The target is AP complex subunit sigma: MIHFILLFSRQGKLRLQKWYITLPDKERKKITREIVQIILSRGHRTSSFVDWKELKLVYKRYASLYFCCAIENQDNELLTLEIVHRYVELLDKYFGNVHFAGV

The starting binder is a nanobody, numbered sequentially along its chain: QLQLVESGGGLVQAGGSMRLSCAASGTSGFSIHGWHRQAPGKQRELVARIATDDTAYDDSVKGRFTISRDNTKNTVYLQMNSLKVEDTAVYYCAAATIGLTSDDVTLGAYWGQGTQVTVSS

Every structure here is modeled, and every effect on binding is a prediction rather than a measurement.

In trial 1, what happens to binding in the T106E variant?

Result: It likely goes down. The binder's T106, in CDR3, has no stable contact with the target, yet the glutamate variant cannot be placed with confidence. The contacts do not explain the loss.

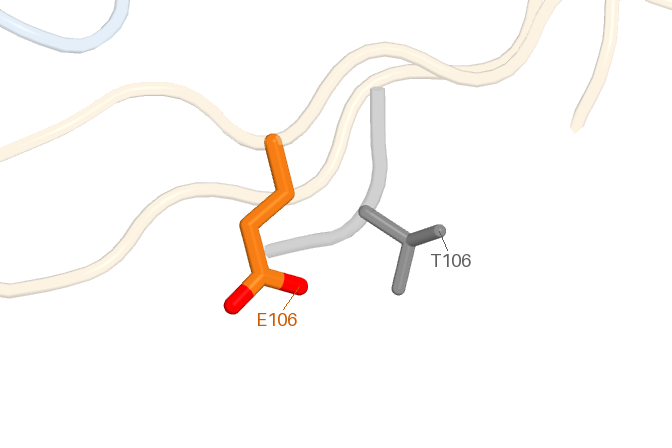
T106E overlaid on the parent's pose, with the old side chain gray and the new one orange; target residues are blue in close-ups, but none is near enough here. Dashes in these pictures mark polar contacts in a single prediction; the text goes by what most predictions agree on, which may be fewer bonds.

In trial 2, does D53R weaken or strengthen binding to the target?

Result: It weakens predicted binding. D53 in CDR2 only grazes the target's L14, R15 and Q17, and the variant has no reliable pose. Reversing the charge may create repulsion from target R15.

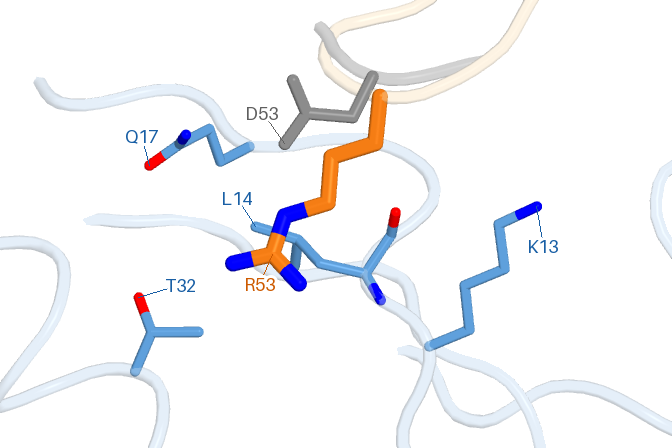
D53R overlaid on the parent's pose, beside target K13, L14, Q17 and T32.

In trial 3, can you tell me how binding shifts, if at all, with I32V and I98F?

Result: It is predicted to shift downward. In the parent, I32 of CDR1 rests on target L91 and F95. I98 of CDR3 meets target I5, Y20 and Y87, and its backbone hydrogen-bonds to Y20. Shrinking one hydrophobic side chain while enlarging the other leaves the pose uncertain, and neither mutation can be blamed alone.

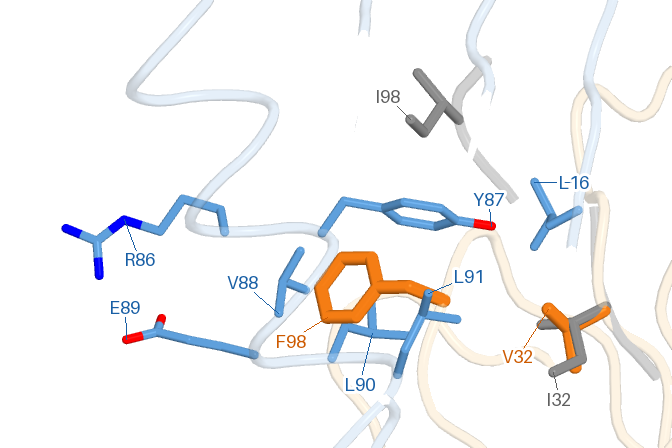
I32V and I98F overlaid on the parent's pose, near target residues including L16, Y87 and L91.

True or false for trial 4: G29D, S31F and L100K together strengthen binding.

Result: False; modeled binding gets weaker. In CDR1, G29 brushes target K18, while S31 touches target L16 and hydrogen-bonds to Y87. L100 of CDR3 lies against target I2 and Y20. The variant has no dependable pose. Losing the serine hydroxyl or putting a charge against hydrophobic residues could each contribute.

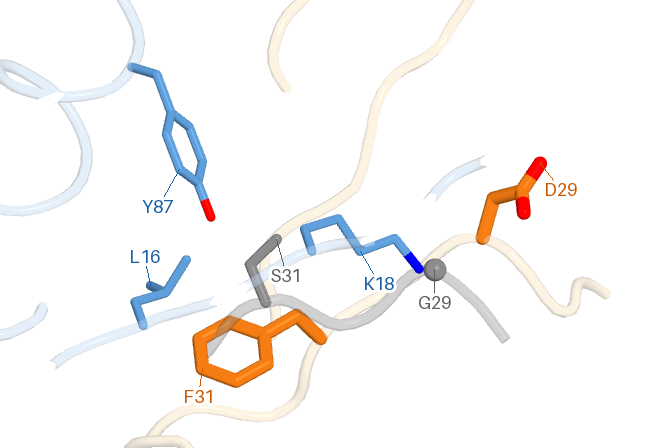
G29D and S31F overlaid on the parent's pose, with target L16, K18 and Y87.

In trial 5, what happens to binding in the A109V variant?

Result: It likely goes up. A109 in CDR3 sits against L90 and Y94 on a target helix. Valine keeps both and also reaches target F95, while binder L107 picks up target L90. The slightly larger hydrophobic side chain probably fills spare room. This variant becomes the parent.

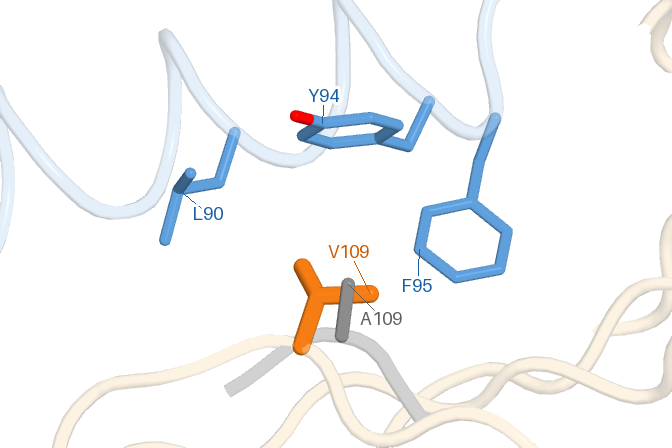
A109V with target L90, Y94 and F95.

In trial 6, do R49K and L107P weaken or strengthen binding?

Result: They greatly strengthen predicted binding. In CDR2, K49 keeps arginine's packing and hydrogen bond with target F95, adding a bond to the backbone of target V98 and contact with target F100. In CDR3, P107 retains target R86, Y87 and L90 and adds I83, and its ring may stiffen the loop.

The pose also shifts. Binder F30 settles against target I5, L7 and L16, while binder S31 and T52 lose their hydrogen bonds to target Y87 and Q17. This trial alone cannot divide the credit, and both mutations pass into the new parent.

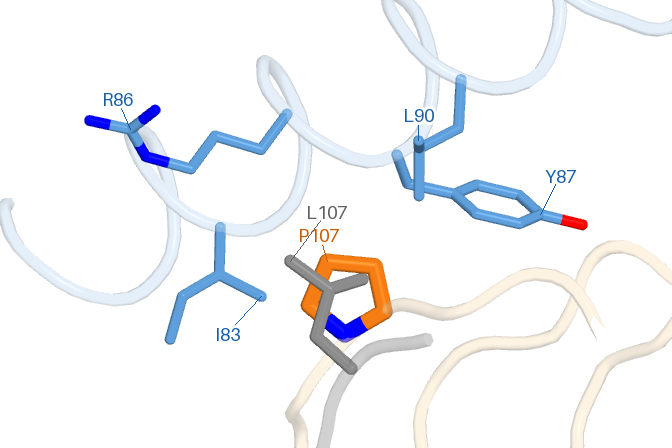
L107P with target I83, R86, Y87 and L90.

In trial 7, how does binding shift, if at all, with F30I and K49R?

Result: It shifts sharply downward in the prediction. The F30 ring in CDR1 nestles among target residues including I5, L7, L16, F67 and Y87, whereas isoleucine makes no lasting contact. Binder R49 keeps target F95 but gives up V98 and F100. Either loss could matter.

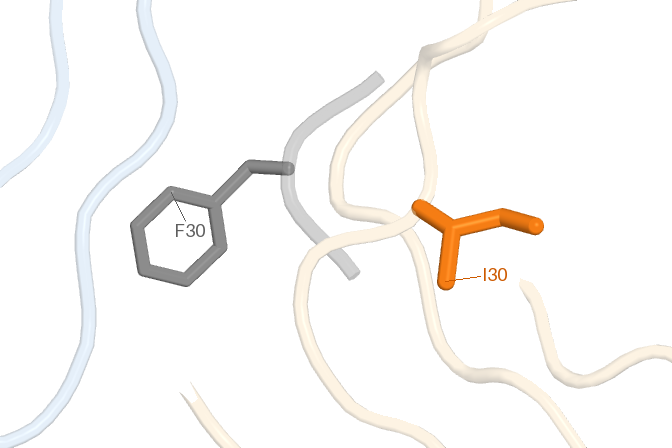
F30I, with the parent overlaid on the new pose and no target residue near enough to draw.

True or false for trial 8: K49R alone strengthens binding.

Result: False; predicted binding gets much weaker. Arginine again lacks lysine's links to target V98 and F100, and binder F30 loses target L7 and F67. Lysine therefore suits this parent, perhaps because its shorter side chain fits the shifted pose.

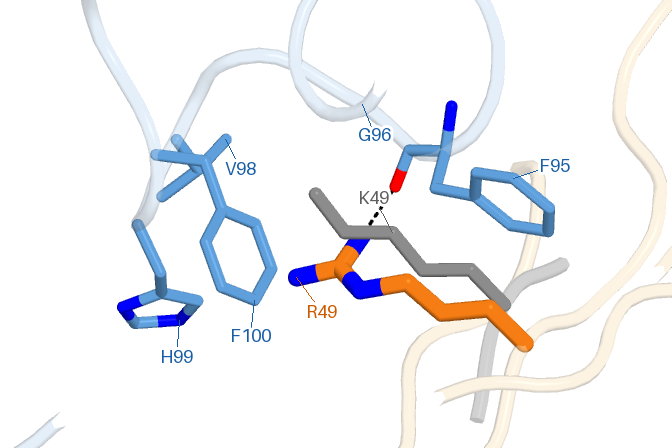
K49R with target F95, G96, V98, H99 and F100.

In trial 9, what happens to binding with K49R, A56G and I98F?

Result: It likely goes up. Binder I98 touches target I83 and Y87, but F98 extends into a hydrophobic pocket that also includes I2, I5, F67, C69 and V84. In CDR2, G56 drops alanine's contacts with target V98, H99 and F100, and R49 holds only target F95. Binder S31 and T52 regain their hydrogen bonds as F30 withdraws from target I5, L7 and L16.

F98 plausibly takes over space that F30 occupied, although no variant isolates its effect. Context matters: K49R hurts alone, and I98F fares poorly alongside I32V in the starting design. All three mutations carry into the new parent.

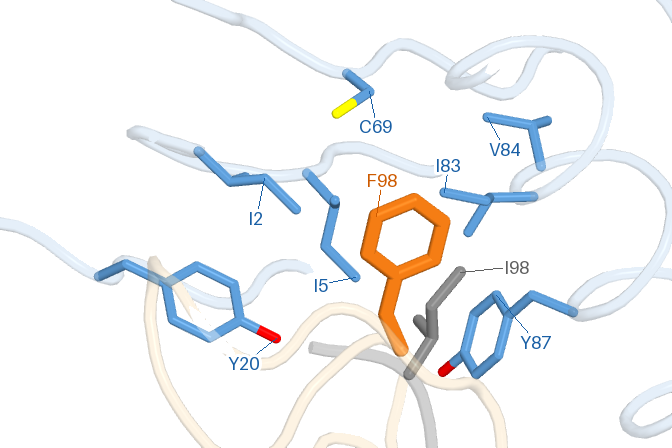
I98F with target I2, I5, Y20, C69, I83, V84 and Y87.

In trial 10, do D103R and V109L weaken or strengthen binding?

Result: They are expected to weaken it greatly. D103 in CDR3 skims target M1, and binder V109 fits against target L90, Y94 and F95. The variant yields no trustworthy pose, so the charge reversal, the extra bulk or both could be responsible.

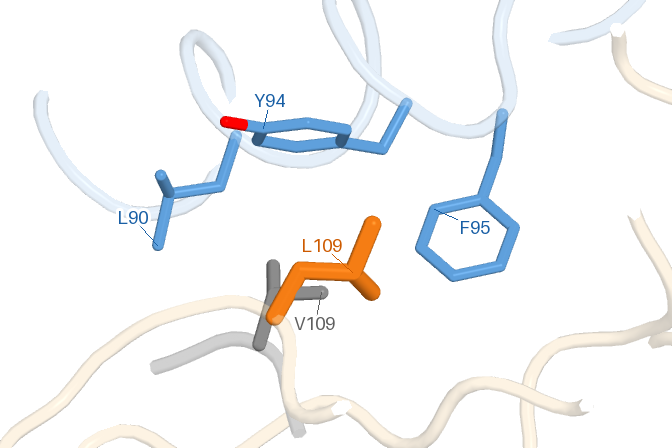
V109L overlaid on the parent's pose, with target L90, Y94 and F95.

In trial 11, can you tell me how binding shifts with G29T and V109L?

Result: Predicted binding shifts far downward. Binder T29, like glycine, hardly meets the target, and L109 keeps valine's partners. Elsewhere, binder T52 loses target L16, and binder S102 loses target Y20 and its backbone hydrogen bond with target I2. The larger side chains may nudge the loops out of position.

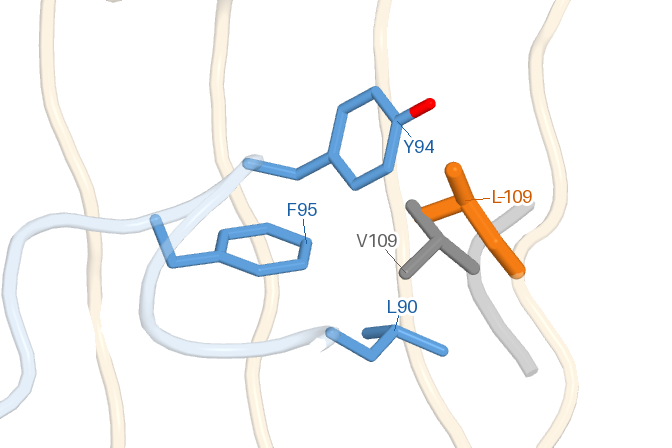
V109L with target L90, Y94 and F95.

True or false for trial 12: A51L and V109L strengthen binding.

Result: False; computed binding gets weaker. L51 in CDR2 keeps target L16 and adds R15, while binder L109 again touches the same residues as valine. These contacts do not account for the decline, though leucine at 109 is common to this loss and the previous two.

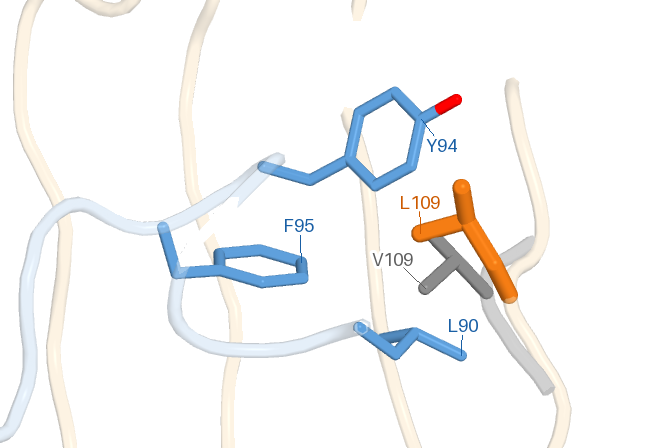
V109L beside target L90, Y94 and F95.

In trial 13, what happens to binding with G56I, T97R and G108R?

Result: It likely falls steeply. None of the larger residues gains a real hold. Binder I56 just reaches target N97. In CDR3, R97 loses threonine's faint contact with target Y20 and Y87, and R108 merely brushes target L90, as glycine does. Binder S31 loses its bond to target Y87, and binder A51 and T52 leave target L16, suggesting a disturbed fit.

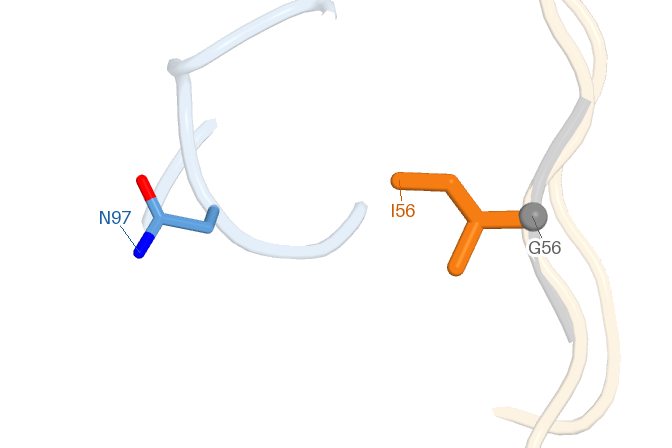
G56I near target N97, with the parent overlaid on the new pose.

In trial 14, do S28T, D54S and G56Y weaken or strengthen binding?

Result: They weaken it substantially in the model. D54S removes the CDR2 salt bridge to target R15, which neutral serine cannot replace. T28 in CDR1 loses the backbone hydrogen bond to target K18, and binder Y56 finds no steady partner. The lost polar links are plausible causes, but their effects are not separated.

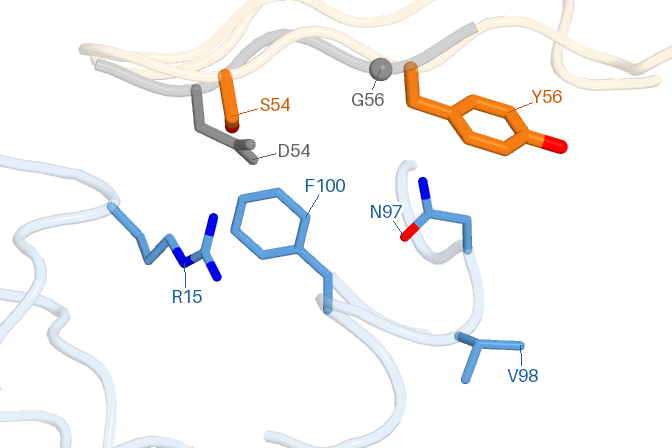
D54S and G56Y with target R15, N97, V98 and F100.

In trial 15, how does binding shift, if at all, with G56Y and S102Y?

Result: It is expected to shift downward. Binder Y56 gains contact with target H99. Y102 in CDR3 preserves serine's contacts with target M1 and Y20 and its backbone bond with I2. Nothing in these contacts explains the drop.

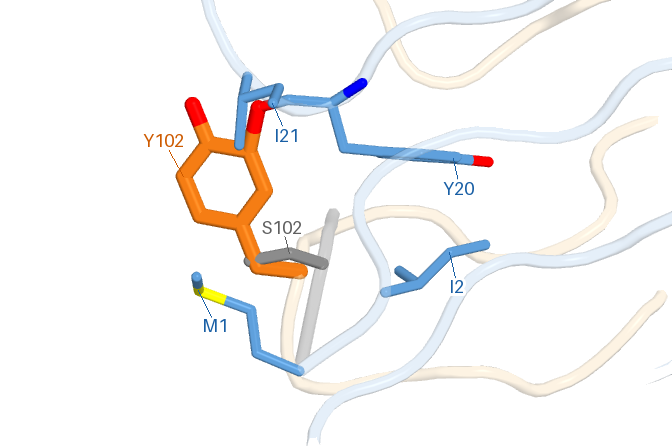
S102Y with target M1, I2, Y20 and I21.

True or false for trial 16: R49F strengthens binding.

Result: False; predicted binding gets far weaker. Binder R49 lies against target F95 and hydrogen-bonds to its backbone, while the phenylalanine variant cannot be confidently positioned. Arginine and lysine can both donate that bond and a phenyl ring cannot, which may explain the loss.

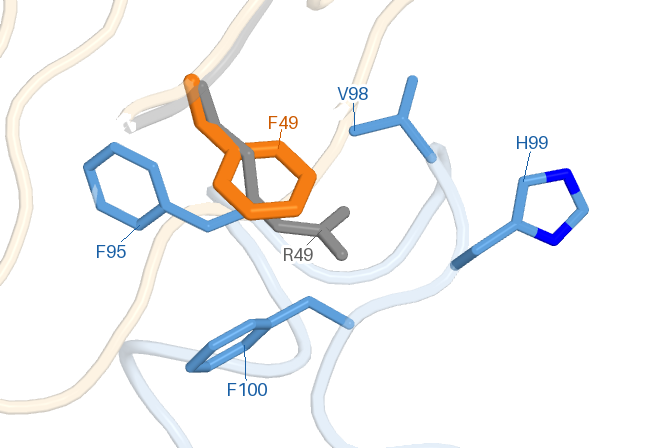
R49F overlaid on the parent's pose, with target F95, V98, H99 and F100.

In trial 17, what happens to binding with A95V and G99Y?

Result: It likely drops a long way. In CDR3, V95 touches target F95 as lightly as alanine does, but Y99 loses glycine's backbone hydrogen bond to target Y20. Binder S102 also loses target I2 and Y20, and binder V109 loses target L90. Glycine may permit a loop shape that tyrosine resists, though A95V could contribute.

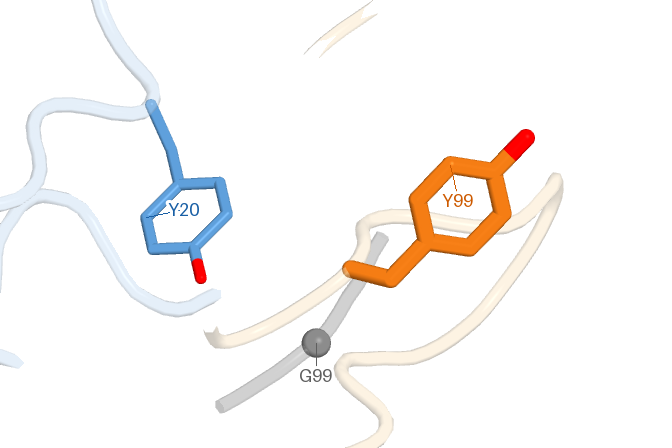
G99Y with target Y20.

In trial 18, does G29A weaken or strengthen binding?

Result: It weakens modeled binding. Both residues only graze target K18 and Y20, but binder F98 loses contact with target F67. The added methyl group may act indirectly by restricting the shape of CDR1.

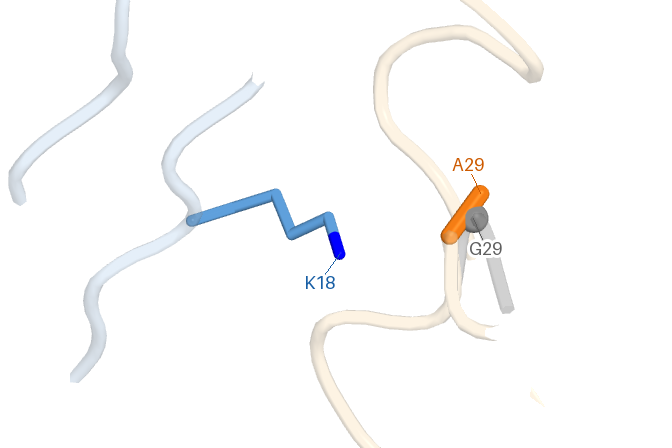
G29A with target K18.

The best design comes from trial 9, carries A56G, I98F, L107P and A109V, and is predicted to bind far better than the start: QLQLVESGGGLVQAGGSMRLSCAASGTSGFSIHGWHRQAPGKQRELVARIATDDTGYDDSVKGRFTISRDNTKNTVYLQMNSLKVEDTAVYYCAAATFGLTSDDVTPGVYWGQGTQVTVSS

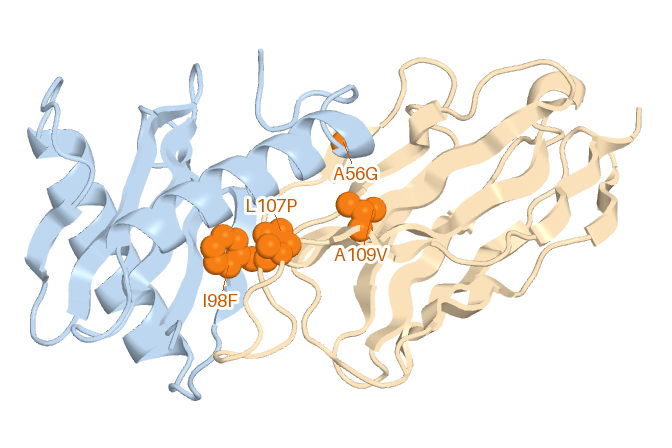
The final complex, with the target pale blue, the binder pale orange and the side chains that differ from the start as orange spheres.

Against this target, the predictions favor a CDR3 with closely fitted hydrophobic side chains: phenylalanine at 98 in the pocket around target I5, F67 and V84, proline at 107 against target I83 and Y87, and valine at 109 against target L90, Y94 and F95. Binder I32, L46, A94, A96 and W111 further surround target Y94 and F95.

They also favor polar anchors. Binder position 49 should donate a hydrogen bond to the backbone of target F95, through arginine in the final design or lysine in the shifted pose. Binder D54 pairs with target R15, while binder S31, H36 and T52 bond to target Y87, Y94 and Q17, respectively. The binder's backbone at 28, 99 and 102 holds target K18, Y20 and I2.

The predictions argue against the binder mutations R49F, D53R, T106E and G29A, the last three at positions with little or no target contact. Leucine at 109 and bulky residues at 56 or 99 also look unfavorable, although that evidence comes only from combined mutations.